# Fitting a nanobody to a DUF1493 protein

A tryptophan sits on a helix among acidic and hydrophobic neighbours at this site on the target, a DUF1493 domain-containing protein from Gammaproteobacteria. The binder is a nanobody, with binding loops CDR1, CDR2 and CDR3.

Target: MNPVTKQEVEAIFLKQTGLRPEELFPSSRLEQDCGITGDDAWELLEAIQEKFGTDLSDLDFELYFHGEAEGLLSRLLNRSREKHRLAFPVTVNHLFQVVEKGKWFAPPKVRKI

Starting nanobody: QVQLVESGGGVVQTGDSLMLSCTVSGHISSIYLMGWFRQTPRKQREFVAAIRRRSGRTIYGNSVKGRFTVSRDNAKNMVYLRMNSLKPEDTAVYFCAVTTGPTFRYHIASEYTYWGQGTQVTVSS

Predicted structure:
Amino acid sequence: MNPVTKQEVEAIFLKQTGLRPEELFPSSRLEQDCGITGDDAWELLEAIQEKFGTDLSDLDFELYFHGEAEGLLSRLLNRSREKHRLAFPVTVNHLFQVVEKGKWFAPPKVRKI
Amino acid sequence: QVQLVESGGGVVQTGDSLMLSCTVSGHISSIYLMGWFRQTPRKQREFVAAIRRRSGRTIYGNSVKGRFTVSRDNAKNMVYLRMNSLKPEDTAVYFCAVTTGPTFRYHIASEYTYWGQGTQVTVSS
């Protein structure tokens, strides 16, 4: 990735999340580690698309992030979605790769060790 | 609990302009995208245009880009489609629709939760 482009993506992350630079790691999972979900996740992704023109039209949002209105009952009834979100986490580094490619693609599955 | 009512359809000539309106009522705060689709007999609904409720960013189908403009007035809960340089192939029933979940899949009709009844646009040659 172009270093200037990487800095621009990081600036959007910090602005949208309120995190300090030392809290942002490439391996950080947006929802599971940073608590970025619901409208916050959607707004972050919208900002990425607006700045870089990244094509997110293939992104099935609820496969990777909880919706803002998603309550405890909905999560209990949709166990397969919860399992998918844990198995395919969206990391900071994955979003760098999506921006670099210019189009959404699924993150790799997390392997048990 | 969102209701959509389209208006402004009619019969016009090739090259004319027409503006469609969509009145949105009910649980407005749950809406992420407000879009327009169109359907001719024997075809599936085709994505025309959409606008993001909060940001106002617009999205257009390739067949209408440069000719059609989608806009909204959140104070009046209205969505508009201005159609310029109309062609006979633009003849269709036009539907207003909204999404209630976060999505970037703006061209996928099944992502849209609530639909209006449609308004007929007929463009004569």

Every structure and binding outcome here is computed, not measured. Numbering is sequential along each chain, with no antibody scheme. Each round makes substitutions in the best design so far and is compared with it. The starting nanobody has no reliably modelled position on the target.

## Round 1: R54N

Problem: Does R54N improve predicted binding?

Solution: No, it makes it worse. A neutral amide replaces a positive charge in CDR2. Neither version docks convincingly, so contacts cannot explain the drop.

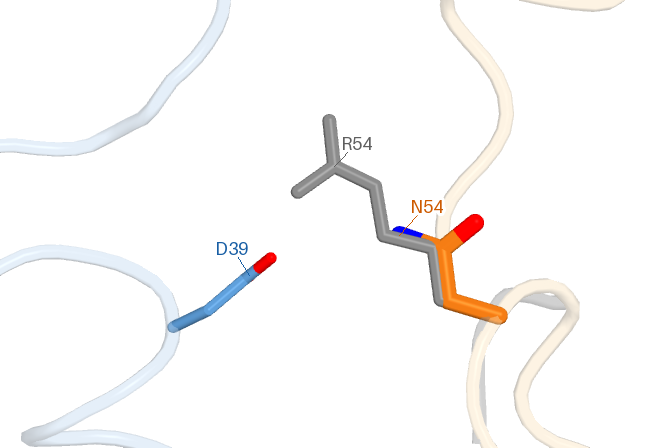
R54N near target Asp39, with the old binder laid onto the new pose, the old side chain gray, the new one orange and target residues blue. In every panel, a dashed line is a polar contact in that particular model; the discussion ignores those that don't recur across predictions.

## Round 2: R52T+R54M

Problem: How does R52T+R54M change predicted binding?

Solution: It erodes it. CDR2 loses two positive charges, which may matter near an acidic surface, but docking remains uncertain and neither substitution can be singled out.

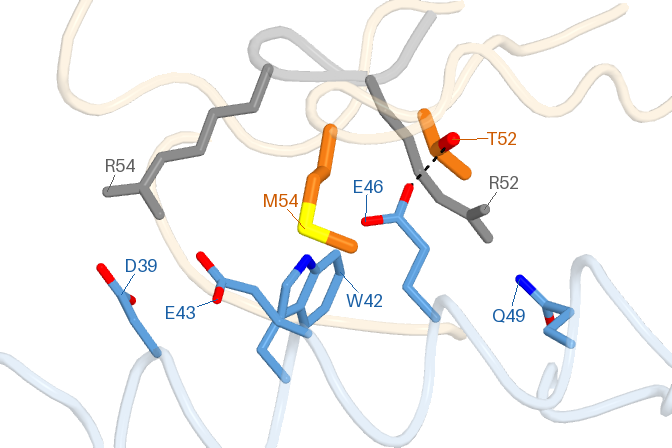
R52T+R54M with target Asp39, Trp42, Glu43 and Glu46.

## Round 3: Y32F

Problem: With Y32F as the only difference, would predicted binding stay the same?

Solution: No, it would increase. A credible complex emerges, with Phe32 of CDR1 resting against the target's Trp42. Removing the hydroxyl probably suits this nonpolar contact. Y32F is carried forward.

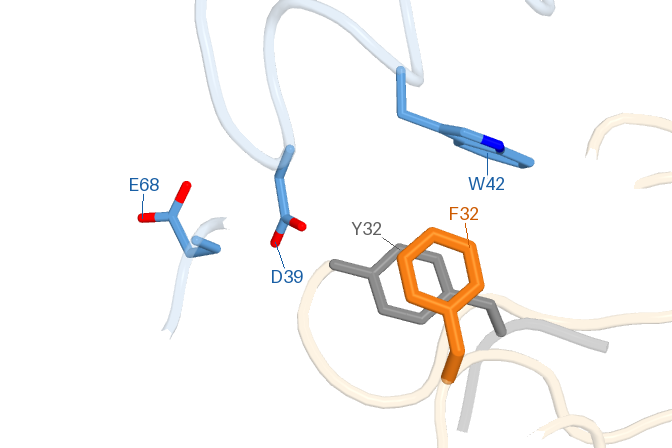
Y32F with target Asp39, Trp42 and Glu68.

## Round 4: F32M+R105M

Problem: A colleague expects F32M+R105M to weaken binding. Does the prediction agree?

Solution: Yes, and the loss is large. Binder Phe32 lies against target Trp42, and Arg105 of CDR3 against target Ser57. With two methionines, docking becomes unreliable. Losing the ring, the charge or both could be responsible.

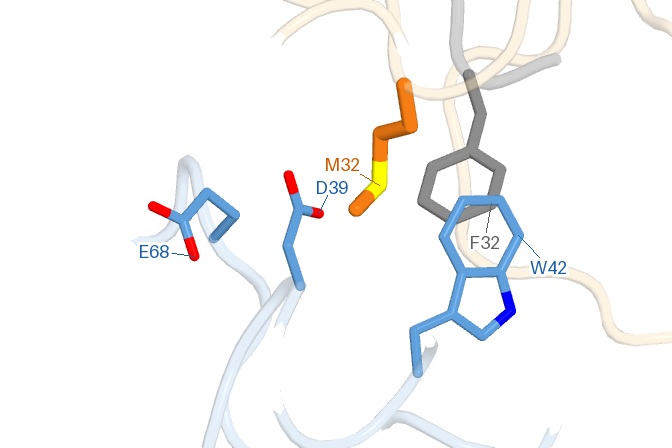
F32M with target Asp39, Trp42 and Glu68.

## Round 5: F104Y

Problem: Is F104Y predicted to improve binding?

Solution: No, it makes it far worse. Phe104 of CDR3 nestles among the target's Trp42, Leu45, Glu46, Leu56, Leu59 and Phe61, while its backbone hydrogen-bonds to Gln49. Tyrosine leaves no dependable complex, perhaps because this largely hydrophobic pocket cannot accommodate a hydroxyl.

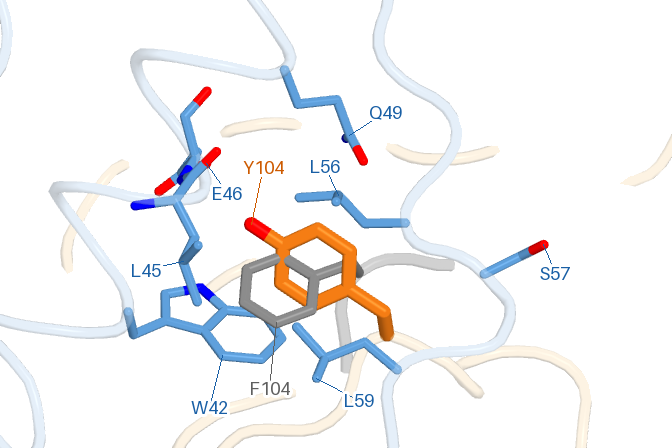
F104Y with target Trp42, Leu45, Leu56 and Leu59.

## Round 6: I28T+H107R

Problem: What does I28T+H107R do to modelled binding?

Solution: It boosts it. In CDR1, neither Ile28 nor Thr28 keeps a contact with the target. In CDR3, His107 has no lasting partner, whereas Arg107 forms a salt bridge with target Glu50, displacing the one from binder Lys65. Binder Tyr106 also gains contact with target Trp42 and a hydrogen bond to Glu50. Arginine is the likelier contributor, but it is not tested alone. Both substitutions are kept.

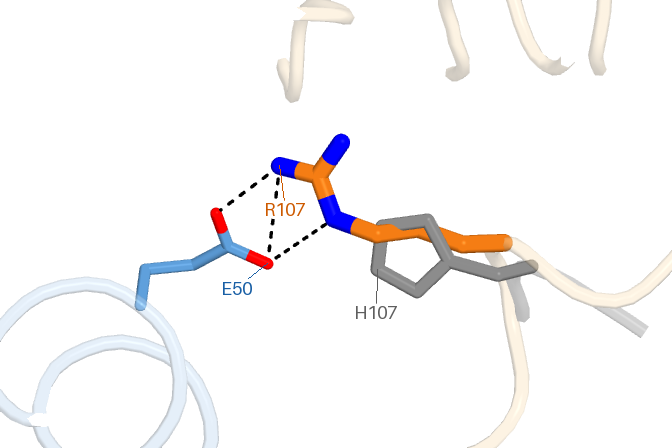
H107R with target Glu50.

## Round 7: R54S

Problem: If only R54S changed, would computed binding hold steady?

Solution: No, it would rise. Arg54 of CDR2 forms salt bridges with target Asp39 and Glu68, also leaning on the latter. Ser54 makes just a hydrogen bond to Asp39. The contacts do not explain why this trade helps. R54S is kept.

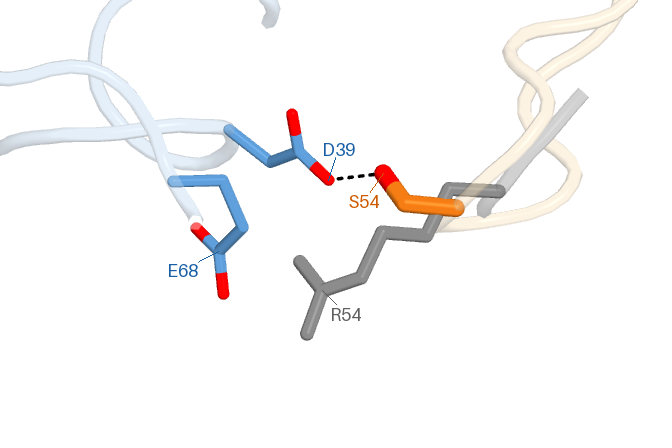
R54S with target Asp39 and Glu68.

## Round 8: S55G

Problem: Is it true that the S55G variant is predicted to bind more poorly?

Solution: Yes, much more poorly. Ser55 of CDR2 hydrogen-bonds to target Glu43, and glycine loses that link. Its neighbours rearrange too. Binder Arg57 leaves target Gln16 and Glu43 to lie against Glu46 and pair with Glu50. Binder Ile59 loses target Glu46, and binder Arg52 gains Trp42. The serine probably helps hold the loop in register, while glycine lets it shift.

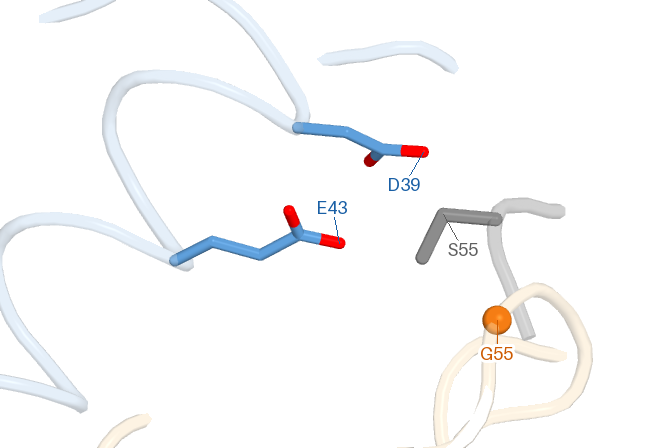
S55G with target Asp39 and Glu43.

## Round 9: F104T

Problem: Does F104T strengthen modelled binding?

Solution: No, it weakens it sharply. Threonine replaces the CDR3 ring seated among target Trp42, Leu45, Leu56, Leu59 and Phe61, and the complex is no longer well defined. Small and polar, it probably leaves the pocket unfilled. Together with the tyrosine result, this suggests a need for both bulk and nonpolar character.

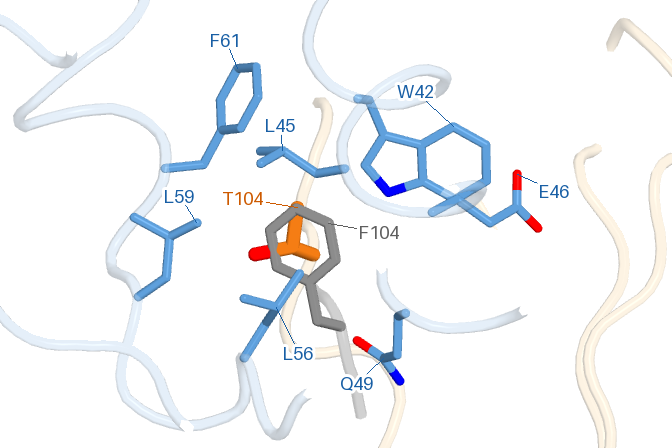
F104T with target Trp42, Leu45, Leu56, Leu59 and Phe61.

## Round 10: F32K

Problem: How does F32K affect predicted binding?

Solution: It erodes it severely. Phe32 of CDR1 meets target Trp42, but with lysine the nanobody finds no clear placement. A flexible, charged chain is probably a poor stand-in for a nonpolar ring here, even with target acids nearby.

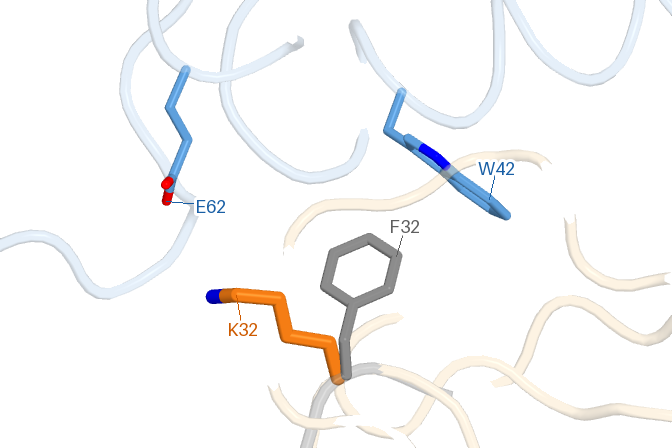
F32K, laid onto the earlier design's pose, with target Trp42 and Glu62.

## Round 11: Y106F

Problem: Would Y106F alone leave predicted binding unchanged?

Solution: No, it would fall steeply. Tyr106 of CDR3 lies against target Trp42, Glu46 and Glu50 and hydrogen-bonds to Glu46, Gln49 and Glu50. Phenylalanine still touches Trp42 and Glu46 but loses those hydrogen bonds. The same hydroxyl that seems unwelcome at binder positions 32 and 104 appears valuable here, where polar partners await it.

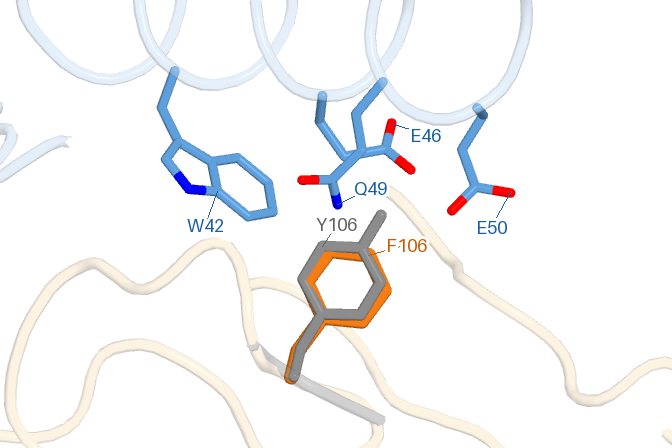
Y106F with target Trp42, Glu46, Gln49 and Glu50.

## Round 12: R52Y+S54R

Problem: A colleague thinks R52Y+S54R will bind less well. Is that the prediction?

Solution: Yes, by a wide margin. Both CDR2 residues engage target Asp39, Arg52 through a salt bridge and Ser54 through a hydrogen bond. Changing them leaves no trustworthy docking. Restoring Arg54 reverses an earlier gain, but this pair cannot apportion the loss.

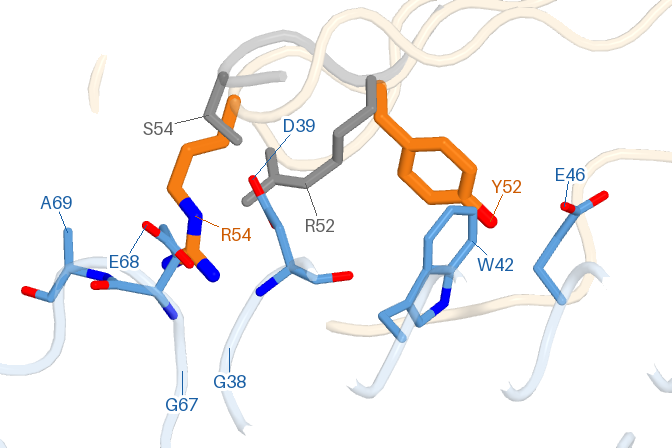
R52Y+S54R, laid onto the earlier design's pose, with target Asp39, Trp42 and Glu68.

## Round 13: R52Y

Problem: Does R52Y by itself improve computed binding?

Solution: No, it makes it far worse. Docking is uncertain even with binder Ser54 in place, so R52Y is enough to cause a large loss. Tyrosine cannot reproduce the salt bridge to target Asp39, which suggests that this charge pair anchors CDR2.

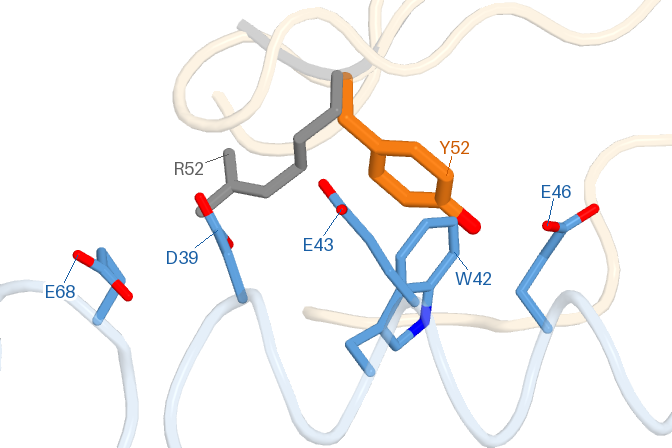
R52Y, laid onto the earlier design's pose, with target Asp39, Trp42 and Glu43.

## Round 14: R57Y+R105L

Problem: What is the predicted effect of R57Y+R105L on binding?

Solution: It erodes it greatly. Arg57 of CDR2 hydrogen-bonds to target Gln16, lies along Glu43 and forms a salt bridge with Glu46. Arg105 of CDR3 touches target Ser57. The variant has no convincing bound arrangement. Losing two positive charges beside an acidic site is a plausible cause, though their shares are unknown.

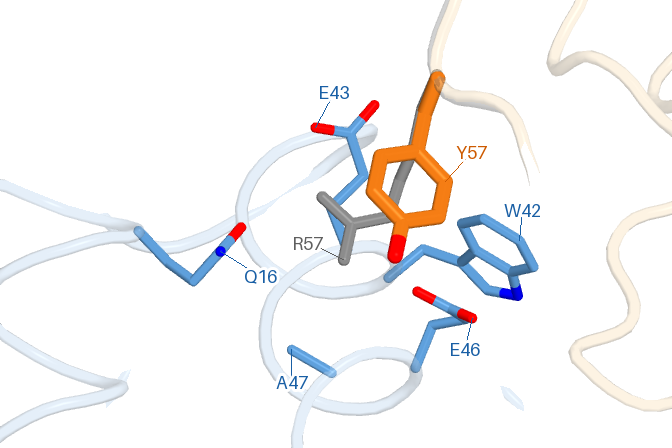
R57Y, laid onto the earlier design's pose, with target Gln16, Glu43 and Glu46.

## Round 15: Y106D+R107Y

Problem: If Y106D+R107Y were the only difference, would modelled binding stay level?

Solution: No, it would drop heavily. In CDR3, Tyr106 supplies a ring and hydrogen bonds, and Arg107 pairs with target Glu50. The variant cannot be placed with confidence. Aspartate may be repelled by target Glu46 and Glu50, and tyrosine cannot keep the salt bridge. Either could account for the result.

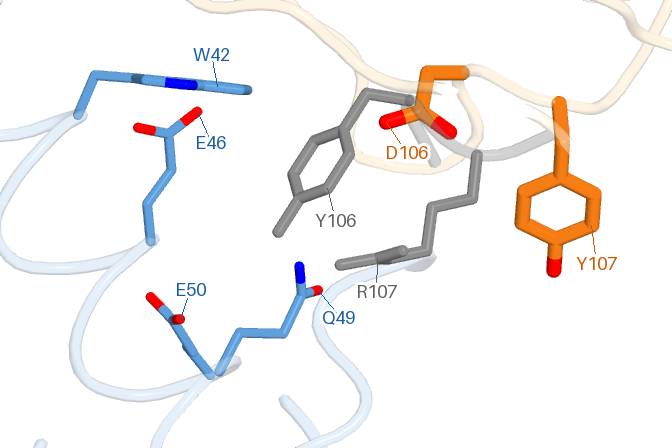
Y106D+R107Y with target Trp42, Glu46, Gln49 and Glu50.

## Round 16: R57V+R105H

Problem: Is a colleague right to expect weaker binding from R57V+R105H?

Solution: Yes, predicted binding is much weaker, and the docking is again doubtful. In CDR2, valine lacks the reach and charge that Arg57 brings to target Gln16, Glu43 and Glu46. In CDR3, a shorter, mostly neutral histidine replaces the arginine beside target Ser57. Neither position is ever changed alone, so their roles remain entangled.

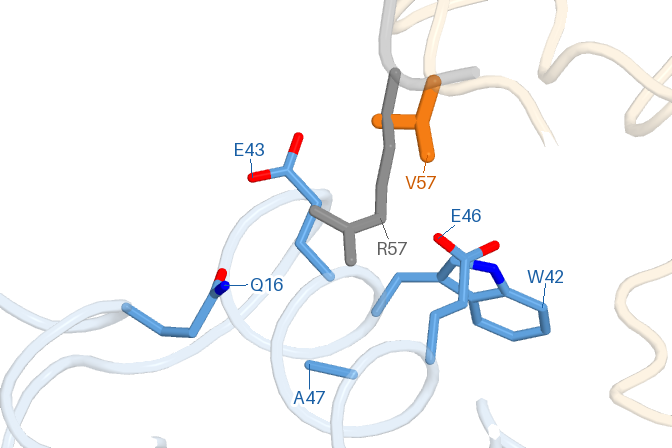
R57V with target Gln16, Glu43 and Glu46.

## Round 17: L33N

Problem: Does L33N raise predicted binding?

Solution: No, it lowers it greatly. Leu33 of CDR1 joins Phe32 against target Trp42. Asparagine is similar in size but polar, and gives no settled complex. The tryptophan seems to need a hydrophobic partner here too.

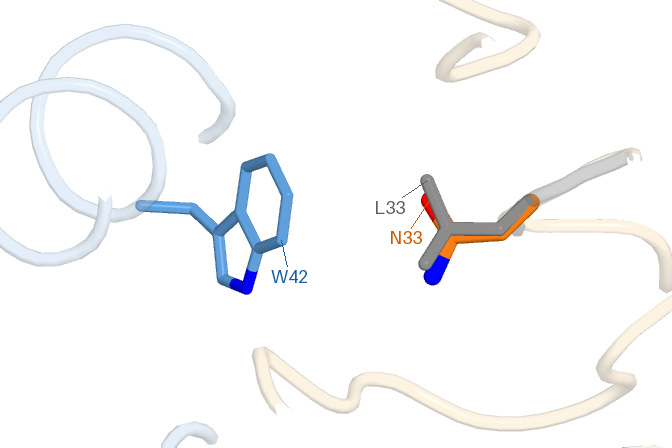
L33N, laid onto the earlier design's pose, with target Trp42.

## The resulting design

The overall best design comes from round 7 and carries I28T+Y32F+R54S+H107R. Its interface is modelled with confidence, and its predicted binding is far better than that of the starting nanobody.

Final nanobody: QVQLVESGGGVVQTGDSLMLSCTVSGHTSSIFLMGWFRQTPRKQREFVAAIRRSSGRTIYGNSVKGRFTVSRDNAKNMVYLRMNSLKPEDTAVYFCAVTTGPTFRYRIASEYTYWGQGTQVTVSS

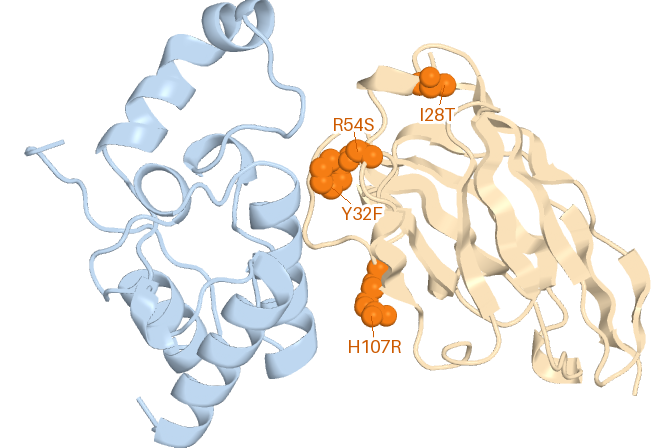
The final complex, with the target pale blue, the binder pale orange and side chains that differ from the start as orange spheres.

## What this target wants

The predictions favor a hydrophobic centre built around target Trp42. Binder Phe32 and Leu33 rest against it, and Phe104 fills the adjoining pocket. Nearby, binder Pro102 touches target Phe61 and Glu62, and the backbone of Thr103 hydrogen-bonds to Trp42, though neither binder position is varied. Binder position 106 calls for tyrosine, offering both a ring and a hydroxyl.

Around this centre, the predictions favor positive charges and hydrogen-bond donors facing the target's acids. Binder Arg52 and Ser54 meet Asp39, Ser55 meets Glu43, Arg57 meets Glu46, and Arg107 meets Glu50. Support for binder Arg57, Arg105 and Arg107 comes only from paired substitutions.

The models argue against polar side chains at binder positions 32, 33 and 104, against glycine at 55, and against losing the charge at 52 or the hydroxyl at 106. Extra salt bridges are no guarantee either: at position 54, serine is predicted to bind better than arginine.